User: The target is the YkgJ family cysteine cluster protein from Dethiosulfatarculus sandiegensis.

Target sequence: MFGLTKDEIKEMAKASGLAPRDFVVEDRIGRDFQDLLRSINPVFLKTMPGGRRLRLRLNPFGDCIFLGSRGCTLPRRARPIYCRLYPFCFTAEDRLMVLLSDTCLAQKGAGSWHDVIERMGEDETGLRRLFARFKENAREHAEWAAAGGTVDELN

Starting minibinder: RRTFVFPFLIPDGDNTILLVIVISRGRVRIVERTFPDDDVDNFDDYLRAVRERTGGEVVDPFELASR

Modelled complex:
């Protein structure tokens, strides 16, 4: 679970009809996860300033609370940006990367990363636009947290 | 303590870079190797060698996030 930004939490609340307290958990991230994110792109840590994470609540089976029988129950627009990017990410040098994952259905039987993009219904320009929004949201989230923002004020 | 391995693909013209992030005991290593686009078996062999050399486990980043 990556960190949610305040704007993402607001959009999920609107789309689901739930209050943030019903689907957001605050915790701290572990050292290995911080090291991974820093190695990929430090911008991912801006959503978790000081190691403090606002994450999705899990159901008793360990799945995201918004996971239904046909996948995510949120409309695509309301999903956290990291969910919409997976398995893609961008380095600090803006290089597109694909996480190799046995659990990603889009990767099964794909001959190349171009095939994976097509199977997900994305193109590189769309992914770059989405990541640009992520960077802006992360920056604004870090500023909000530094100014004393709390998840309670979003309820 | 466990070692974790995170493999990524990066497009590079007619080739593909396999970039592997290895995290062990507060240390991060990044290794990479370039392969022709049509040589998937070499990706698997290289990744297997990295796992054997490090004792590392390939995990999903979401699993690491839960720790």
């Amino acid at each position: 679970m990556f960190g949610l930004t305040k704007d993402e939490i607001k959009e999920m609340a609107k789309a689901s009809g739930l209050a943030p307290r019903d689907f957001v958990v605050e915790d701290r991230i572990g050292r290995d996860f911080q090291d991974l994110l820093r190695s990929i792109n430090p911008v991912f840590l801006k959503t978790m300033p000081g190691g403090r994470r606002l994450r999705l609540r899990l159901n008793p089976f360990g799945d995201c609370i918004f996971l239904g029988s046909r996948g995510c129950t949120l409309p695509r627009r309301a999903r956290p940006i990291y969910c919409r990017l997976y398995p893609f990410c961008f380095t600090a040098e803006d290089r597109l990367m694909v996480l190799l994952s046995d659990t990603c259905l889009a990767q099964k039987g794909a001959g190349s990363w171009h095939d994976v993009i097509e199977r997900m219904g994305e193109d590189e320009t769309g992914l770059r636009r989405l990541f640009a929004r992520f960077k802006e949201n992360a920056r604004e989230h870090a500023e909000w947290a530094a100014a004393g923002g709390t998840v309670d004020e979003l309820n | 303590r466990r070692t974790f391995v995170f493999p990524f693909l990066i497009p590079d013209g007619d080739n593909t870079i396999l970039l592997v992030i290895v995290i062990s005991r507060g240390r991060v290593r990044i290794v990479e190797r370039t392969f022709p686009d049509d040589d998937v078996d070499n990706f698997d062999d290289y990744l297997r060698a990295v796992r054997e050399r490090t004792g590392g486990e390939v995990v999903d980043p979401f699993e690491l996030a839960s720790r």

Expert: All structures and binding effects here are computed predictions rather than experimental measurements.

User: Binder F8 sits among target I40, C89 and M97 to L99, P61 touches target L36 and L99, and F62 meets target F2, Y82 and Y86. Does F8Y/P61G/F62M leave binding intact?

Expert: No, predicted binding is impaired. Y8 loses target C89, G61 only grazes the surface, and M62 trades three aromatic partners for target M1. Reduced nonpolar packing is the likely cost.

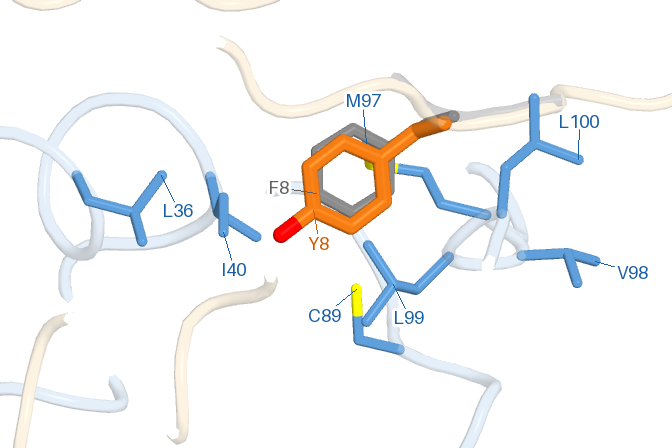
F8Y near target I40, C89 and M97, with old side chains gray, new ones orange and target residues blue. The close-ups each come from a single predicted structure, whose polar contacts are dashed; the text goes by what most predictions agree on, which may be fewer bonds.

User: Binder F4 grazes target D32, I21 touches L36 and S39, and A65 meets M1, F33 and R53. Suppose F4L/I21V/P61V/A65L is introduced. What happens?

Expert: Binding probably weakens greatly. V61 and L65 add contacts, but L4 detaches, V21 loses target S39, and binder L64 leaves target L36. Bulkier neighbours may displace the binder's second helix.

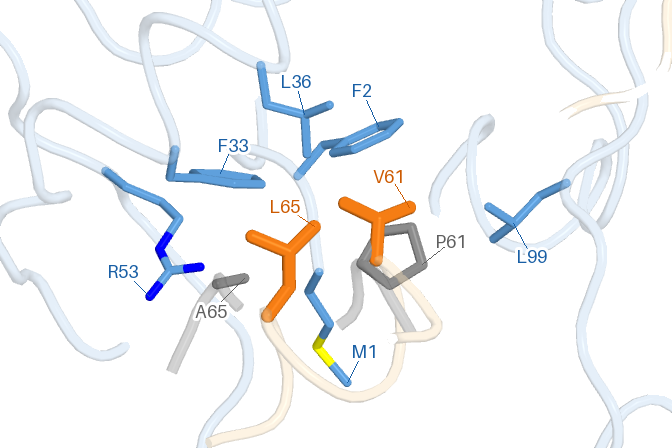
A65L and P61V near target M1, F33, L36 and L99.

User: Would you expect F8W/F62D/A65E, again at those binder sites, to destabilise the complex?

Expert: Yes, it is likely destabilised. W8 keeps its partners and E65 forms a salt bridge with target R53, but D62 abandons the target's aromatic cluster, plausibly a poor home for a charge.

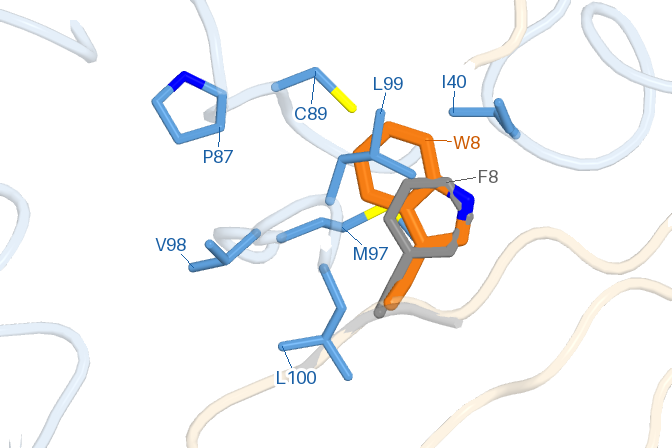
F8W near target I40, C89, M97 and L99.

User: Binder P7 makes a backbone hydrogen bond with target L100, and P11 rests on target W113. How would P7Y/F8V/P11I fare against the incumbent, still the starting design?

Expert: Likely far worse. Y7 keeps that bond and I11 adds one to target L96, but V8 reaches only M97. Valine seems too small to fill the phenylalanine's site.

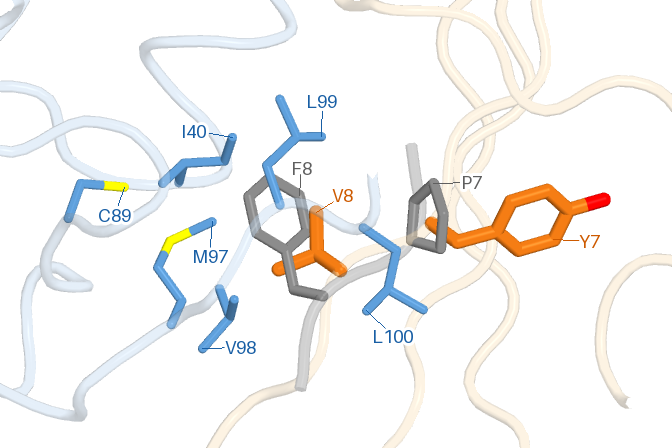
F8V and P7Y near target I40, M97 and L100.

User: Binder F6 touches target L36, while D37 has no lasting contact. Evaluate the effect of F6G/P7D/D37K on affinity.

Expert: Predicted affinity drops sharply. G6 loses the target, K37 stays clear, and D7 still bonds to target L100. Glycine may loosen the strand, and aspartate suits a leucine neighbour poorly.

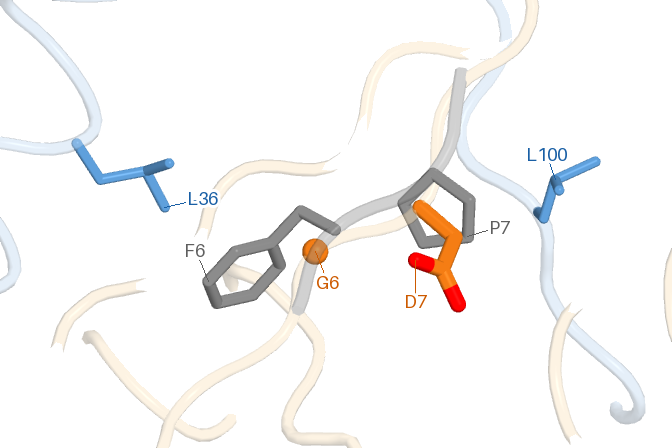
P7D and F6G near target L36 and L100.

User: Binder P11 lies against target W113, while V40 and S66 make no steady contact. Does P11E/V40L/S66R leave binding intact?

Expert: Yes, and predicted binding improves, making this the incumbent. E11 hydrogen-bonds to target W113 and H114, R66 bonds to the backbone of target G62, and L40 stays free. The added polar contacts may help, though no mutation is isolated.

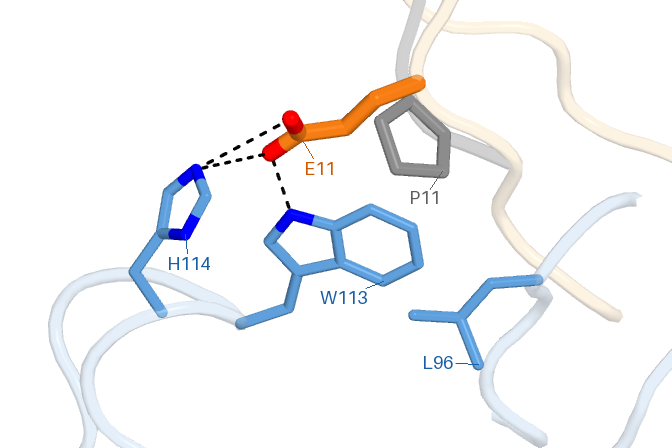
P11E near target L96, W113 and H114.

User: Binder L9 pairs with the backbone of target V98 and touches L100, E11 holds those new bonds, and I17 brushes target R95. What would L9M/E11W/I17Y do?

Expert: Binding would probably weaken. M9 keeps the pairing but swaps packing against target V98 for W113, W11 loses the bonds to W113 and H114, and Y17 remains peripheral. Either exchange could contribute.

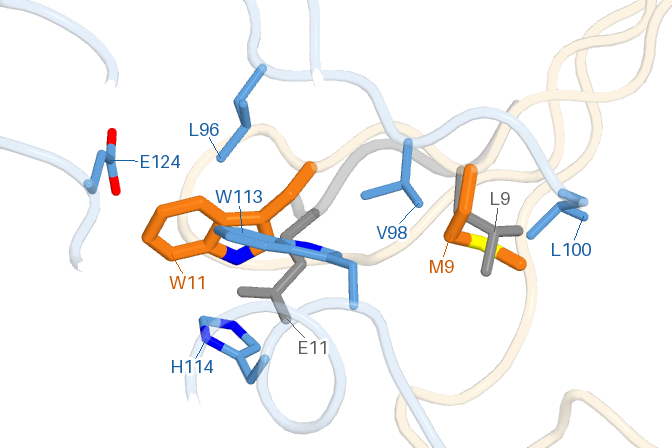
E11W and L9M near target V98, W113 and H114.

User: Binder G26 skims target D32 and D35, and L64 nestles against D32, F33 and L36. Would P7F/G26N/F62M/L64Y destabilise the complex?

Expert: Yes, it likely would. F7 adds target L105, N26 stays marginal, and M62 keeps the aromatic partners this time. Y64 hydrogen-bonds to target D32 but loses L36, suggesting leucine fits better.

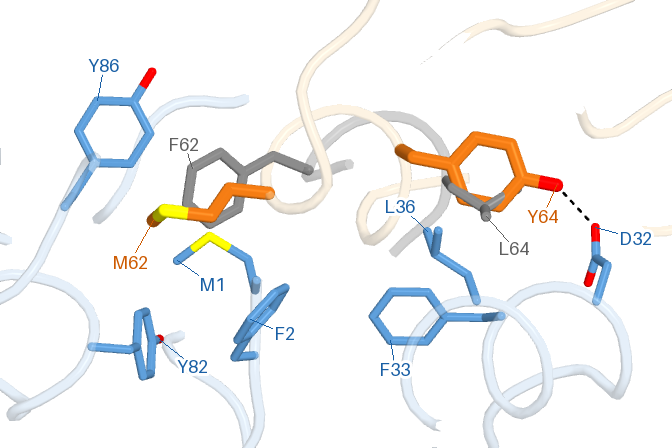
F62M and L64Y near target D32, L36, Y82 and Y86.

User: Binder F4 skims target D32, D37 is free, and D60 hydrogen-bonds to target Y86. How would F4M/D37S/D60N compare with the incumbent?

Expert: Likely better, and it takes over. M4 settles against target D32, S37 stays free, and N60 only brushes Y86. Flexible methionine may fit better, and shedding two negative charges could also matter.

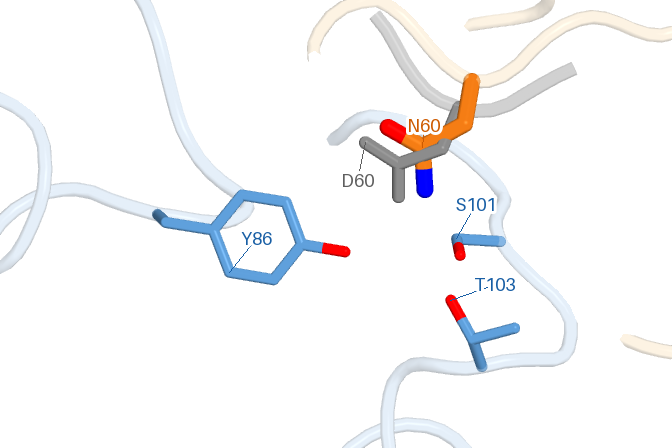
D60N near target Y86, S101 and T103.

User: Binder F8 and L9 lie along the target's M97 to L100 stretch, and I21 touches L36 and S39. Evaluate F8L/L9H/I21T.

Expert: Predicted affinity falls steeply, and the binder cannot be placed reliably, so new contacts are unknown. Shrinking one hydrophobic residue and making two polar plausibly undermines the interface's centre.

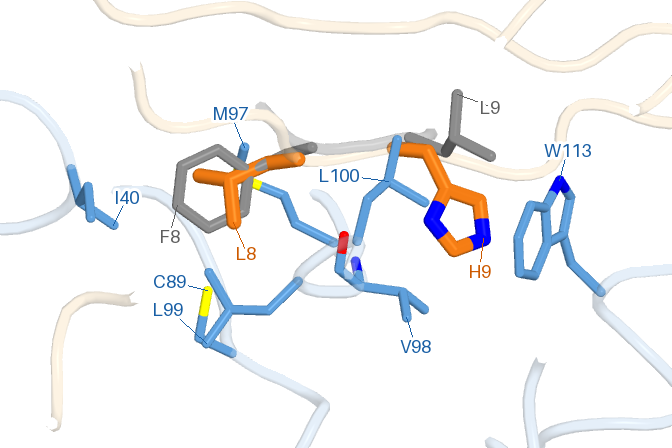
F8L and L9H near target M97, V98 and L100.

User: Binder D41 grazes target A110 and G111, F62 meets the aromatic cluster, and L64 touches D32, F33 and L36. Does D41Y/F62L/L64F leave binding intact?

Expert: No, it is predicted to suffer. All three keep their partners, so local contacts explain little. Binder M4 loses target D32 and F8 loses C89, hinting at altered seating.

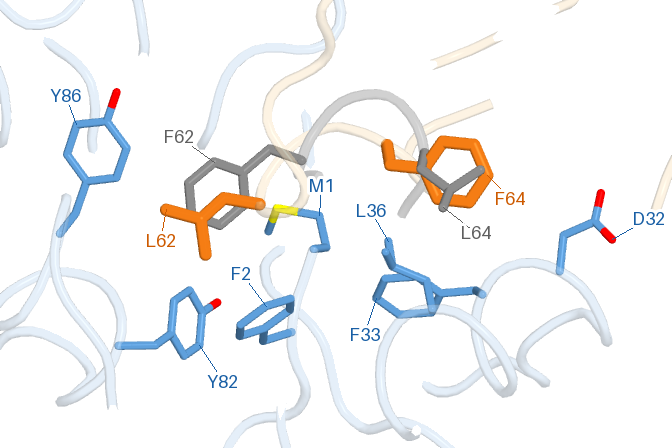
F62L and L64F near target F33, L36, Y82 and Y86.

User: Binder F6 touches target L36, L18 skims L100, and I23 meets D32 and L36. Suppose we introduce F6M/L18A/I23V.

Expert: Binding would probably weaken. M6 adds target I40 and L99, V23 keeps its partners, and A18 loses contact. The binder shifts, perhaps because smaller side chains support its sheet less well.

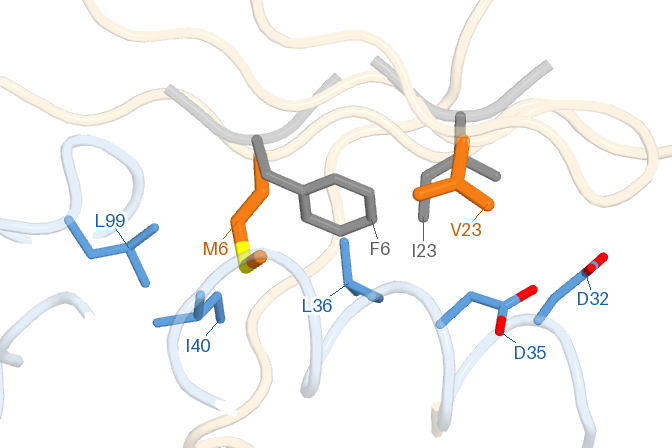
I23V and F6M near target D32, L36, I40 and L99.

User: Binder E11 now engages target S112 and W113, binder E32 brushes target R95, and L64 still meets F33 and L36. Would E11D/E32A/L64K destabilise the complex?

Expert: Yes, that is the prediction. D11 bonds to the backbone of target L96 but sits near negatively charged E124, and A32 makes no contact. K64 leaves its largely nonpolar site, which probably disfavors charge.

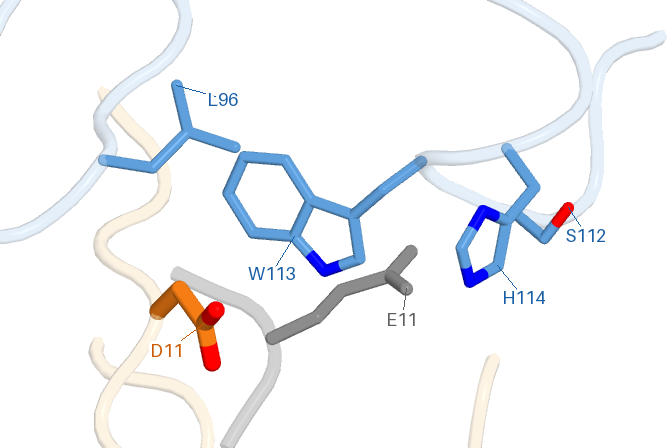
E11D near target L96, S112 and W113.

User: Binder F43 spreads over target V98, L100, Q107, S112, W113 and V116. How would E11S/E32Q/F43L fare?

Expert: Likely on par with the incumbent, which stays. S11 touches target W113 without hydrogen bonds, Q32 is free, and L43 covers less but keeps L100. Neither E11's bonds nor F43's full reach seems essential.

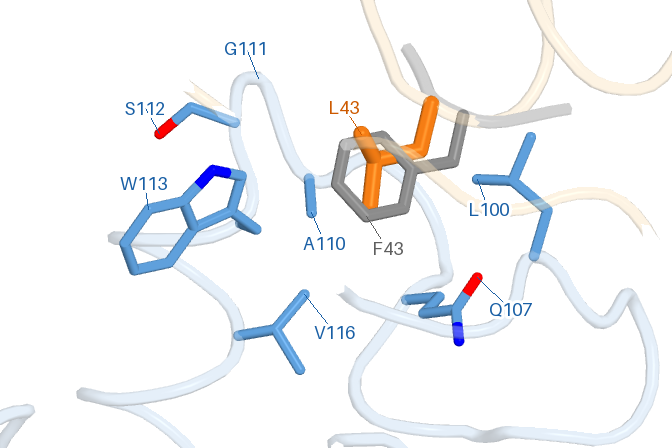
F43L near target L100, Q107, S112 and W113.

User: At binder positions already described, evaluate the effect of E11W/F43W/L64V.

Expert: Predicted affinity decreases greatly. W11 touches target W113 and H114, but W43 retains only L100, V64 leaves its site, and binder A65 loses target F33. Both binder helices appear less well seated.

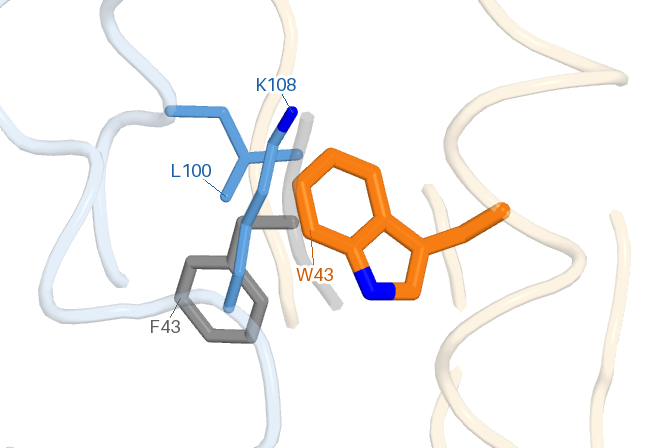
F43W near target L100 and K108, with the old binder overlaid on the new pose.

User: Binder F6 and I21 share target L36, E11 faces W113, and F62 meets the aromatic cluster. Does F6M/E11D/I21L/F62W leave binding intact?

Expert: No, modelled binding is impaired. M6 keeps target L36, L21 adds I40, and W62 also reaches P87, F88 and L99. However, D11 approaches target E124 and binder P61 loses L36, so the extra bulk may disturb neighbouring packing.

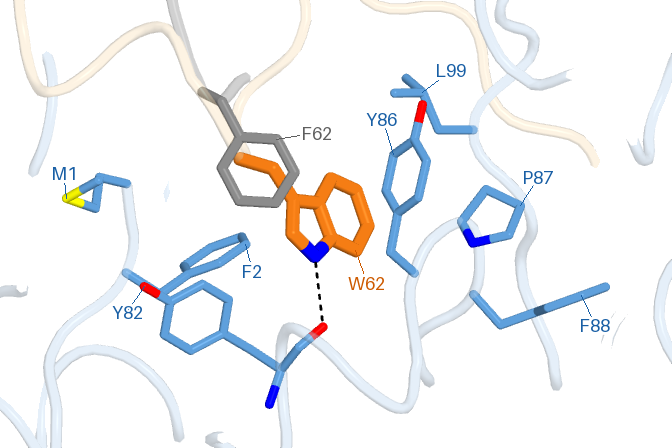
F62W near target F2, Y82, Y86 and F88.

User: Binder M4 touches target D32, I10 meets M97 and W113, and A65 contacts M1, F33 and R53. What would M4F/I10F/A65E do?

Expert: Binding would probably weaken considerably. F4 and E65 make no steady contact, F10 trades target W113 for R95, and binder E11 loses its bonds to W113. Both ends of the interface seem loosened.

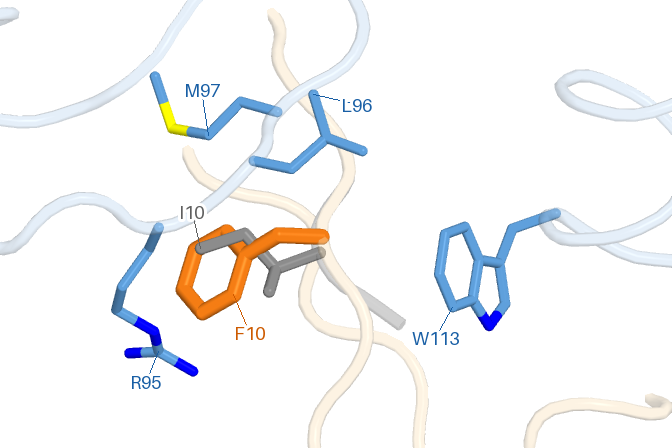
I10F near target R95, M97 and W113.

User: Binder I30, D44 and Y46 only skim target S39, K108 and L100 respectively, and R33 is free. Would I30R/R33E/D44R/Y46R destabilise the complex?

Expert: No, the complex is likely stabilised, and this becomes the incumbent. R30 hydrogen-bonds to target S39 and R44 to the backbone of target Q107, while E33 and R46 stay unengaged. Long polar side chains plausibly reach partners that the old ones miss.

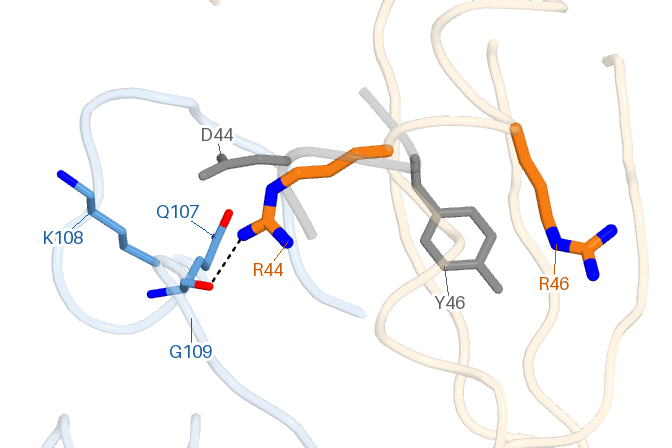
D44R and Y46R near target Q107 and K108, with the old binder overlaid on the new pose.

User: Binder L9 now touches target V98, L100 and W113, G13 is free, I21 meets L36, S39 and I40, and A65 contacts F33 and R53. How would L9Q/G13S/I21L/A65I fare?

Expert: Likely far worse. The binder shifts: Q9 packs only against target L100, S13 stays free, L21 loses L36, and I65 moves to target C64 and L67. Polarity at 9 and bulk at 65 are plausible causes.

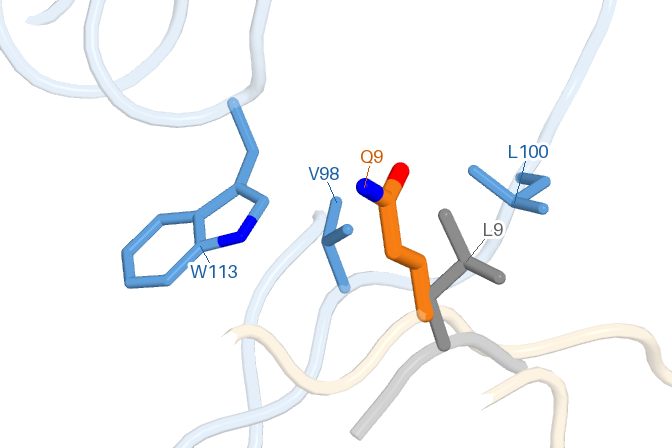
L9Q near target V98, L100 and W113.

User: Which design is best overall, and what does this target want?

Expert: The best carries P11E/V40L/S66R, F4M/D37S/D60N and I30R/R33E/D44R/Y46R, and is predicted to bind far better than the start, with a confidently modelled interface.

Final sequence: RRTMVFPFLIEDGDNTILLVIVISRGRVRRVEETFPSDDLDNFRDRLRAVRERTGGEVVNPFELARR

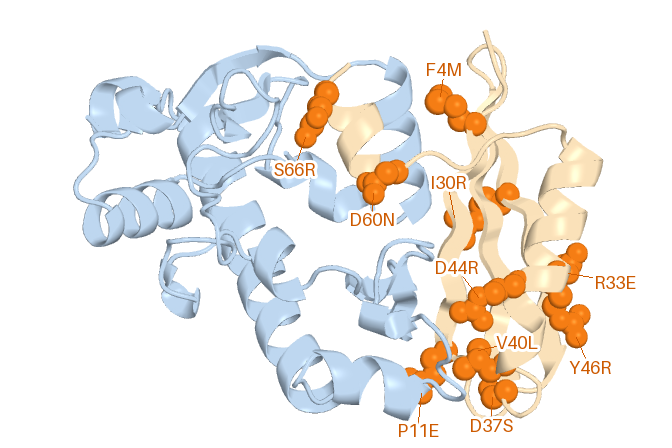
The final complex, with the target pale blue, the binder pale orange and side chains that differ from the start as orange spheres.

The predictions favor a binder strand whose positions 7, 9 and 11 pair with the backbone of target L100, V98 and L96. Its side chains should be hydrophobic in the middle, with F8 against target I40 and M97 to L99, and L9 against V98, L100 and W113. Binder F6, I21, I23, P61 and L64 cover target L36, F62 meets the aromatic F2, Y82 and Y86, and small A65 fits beside target F33 and R53.

Around that core, the predictions favor long polar residues such as binder R30, R44 and R66, which bond to the target's backbone, and glutamate at 11, where serine also appears tolerated. Since mutations always come in groups, individual credit remains uncertain. The changes to avoid are those found in poorer variants: shrinking F8, putting polar residues at 9, charging 62 or 64, enlarging A65, and placing aspartate or tryptophan at 11.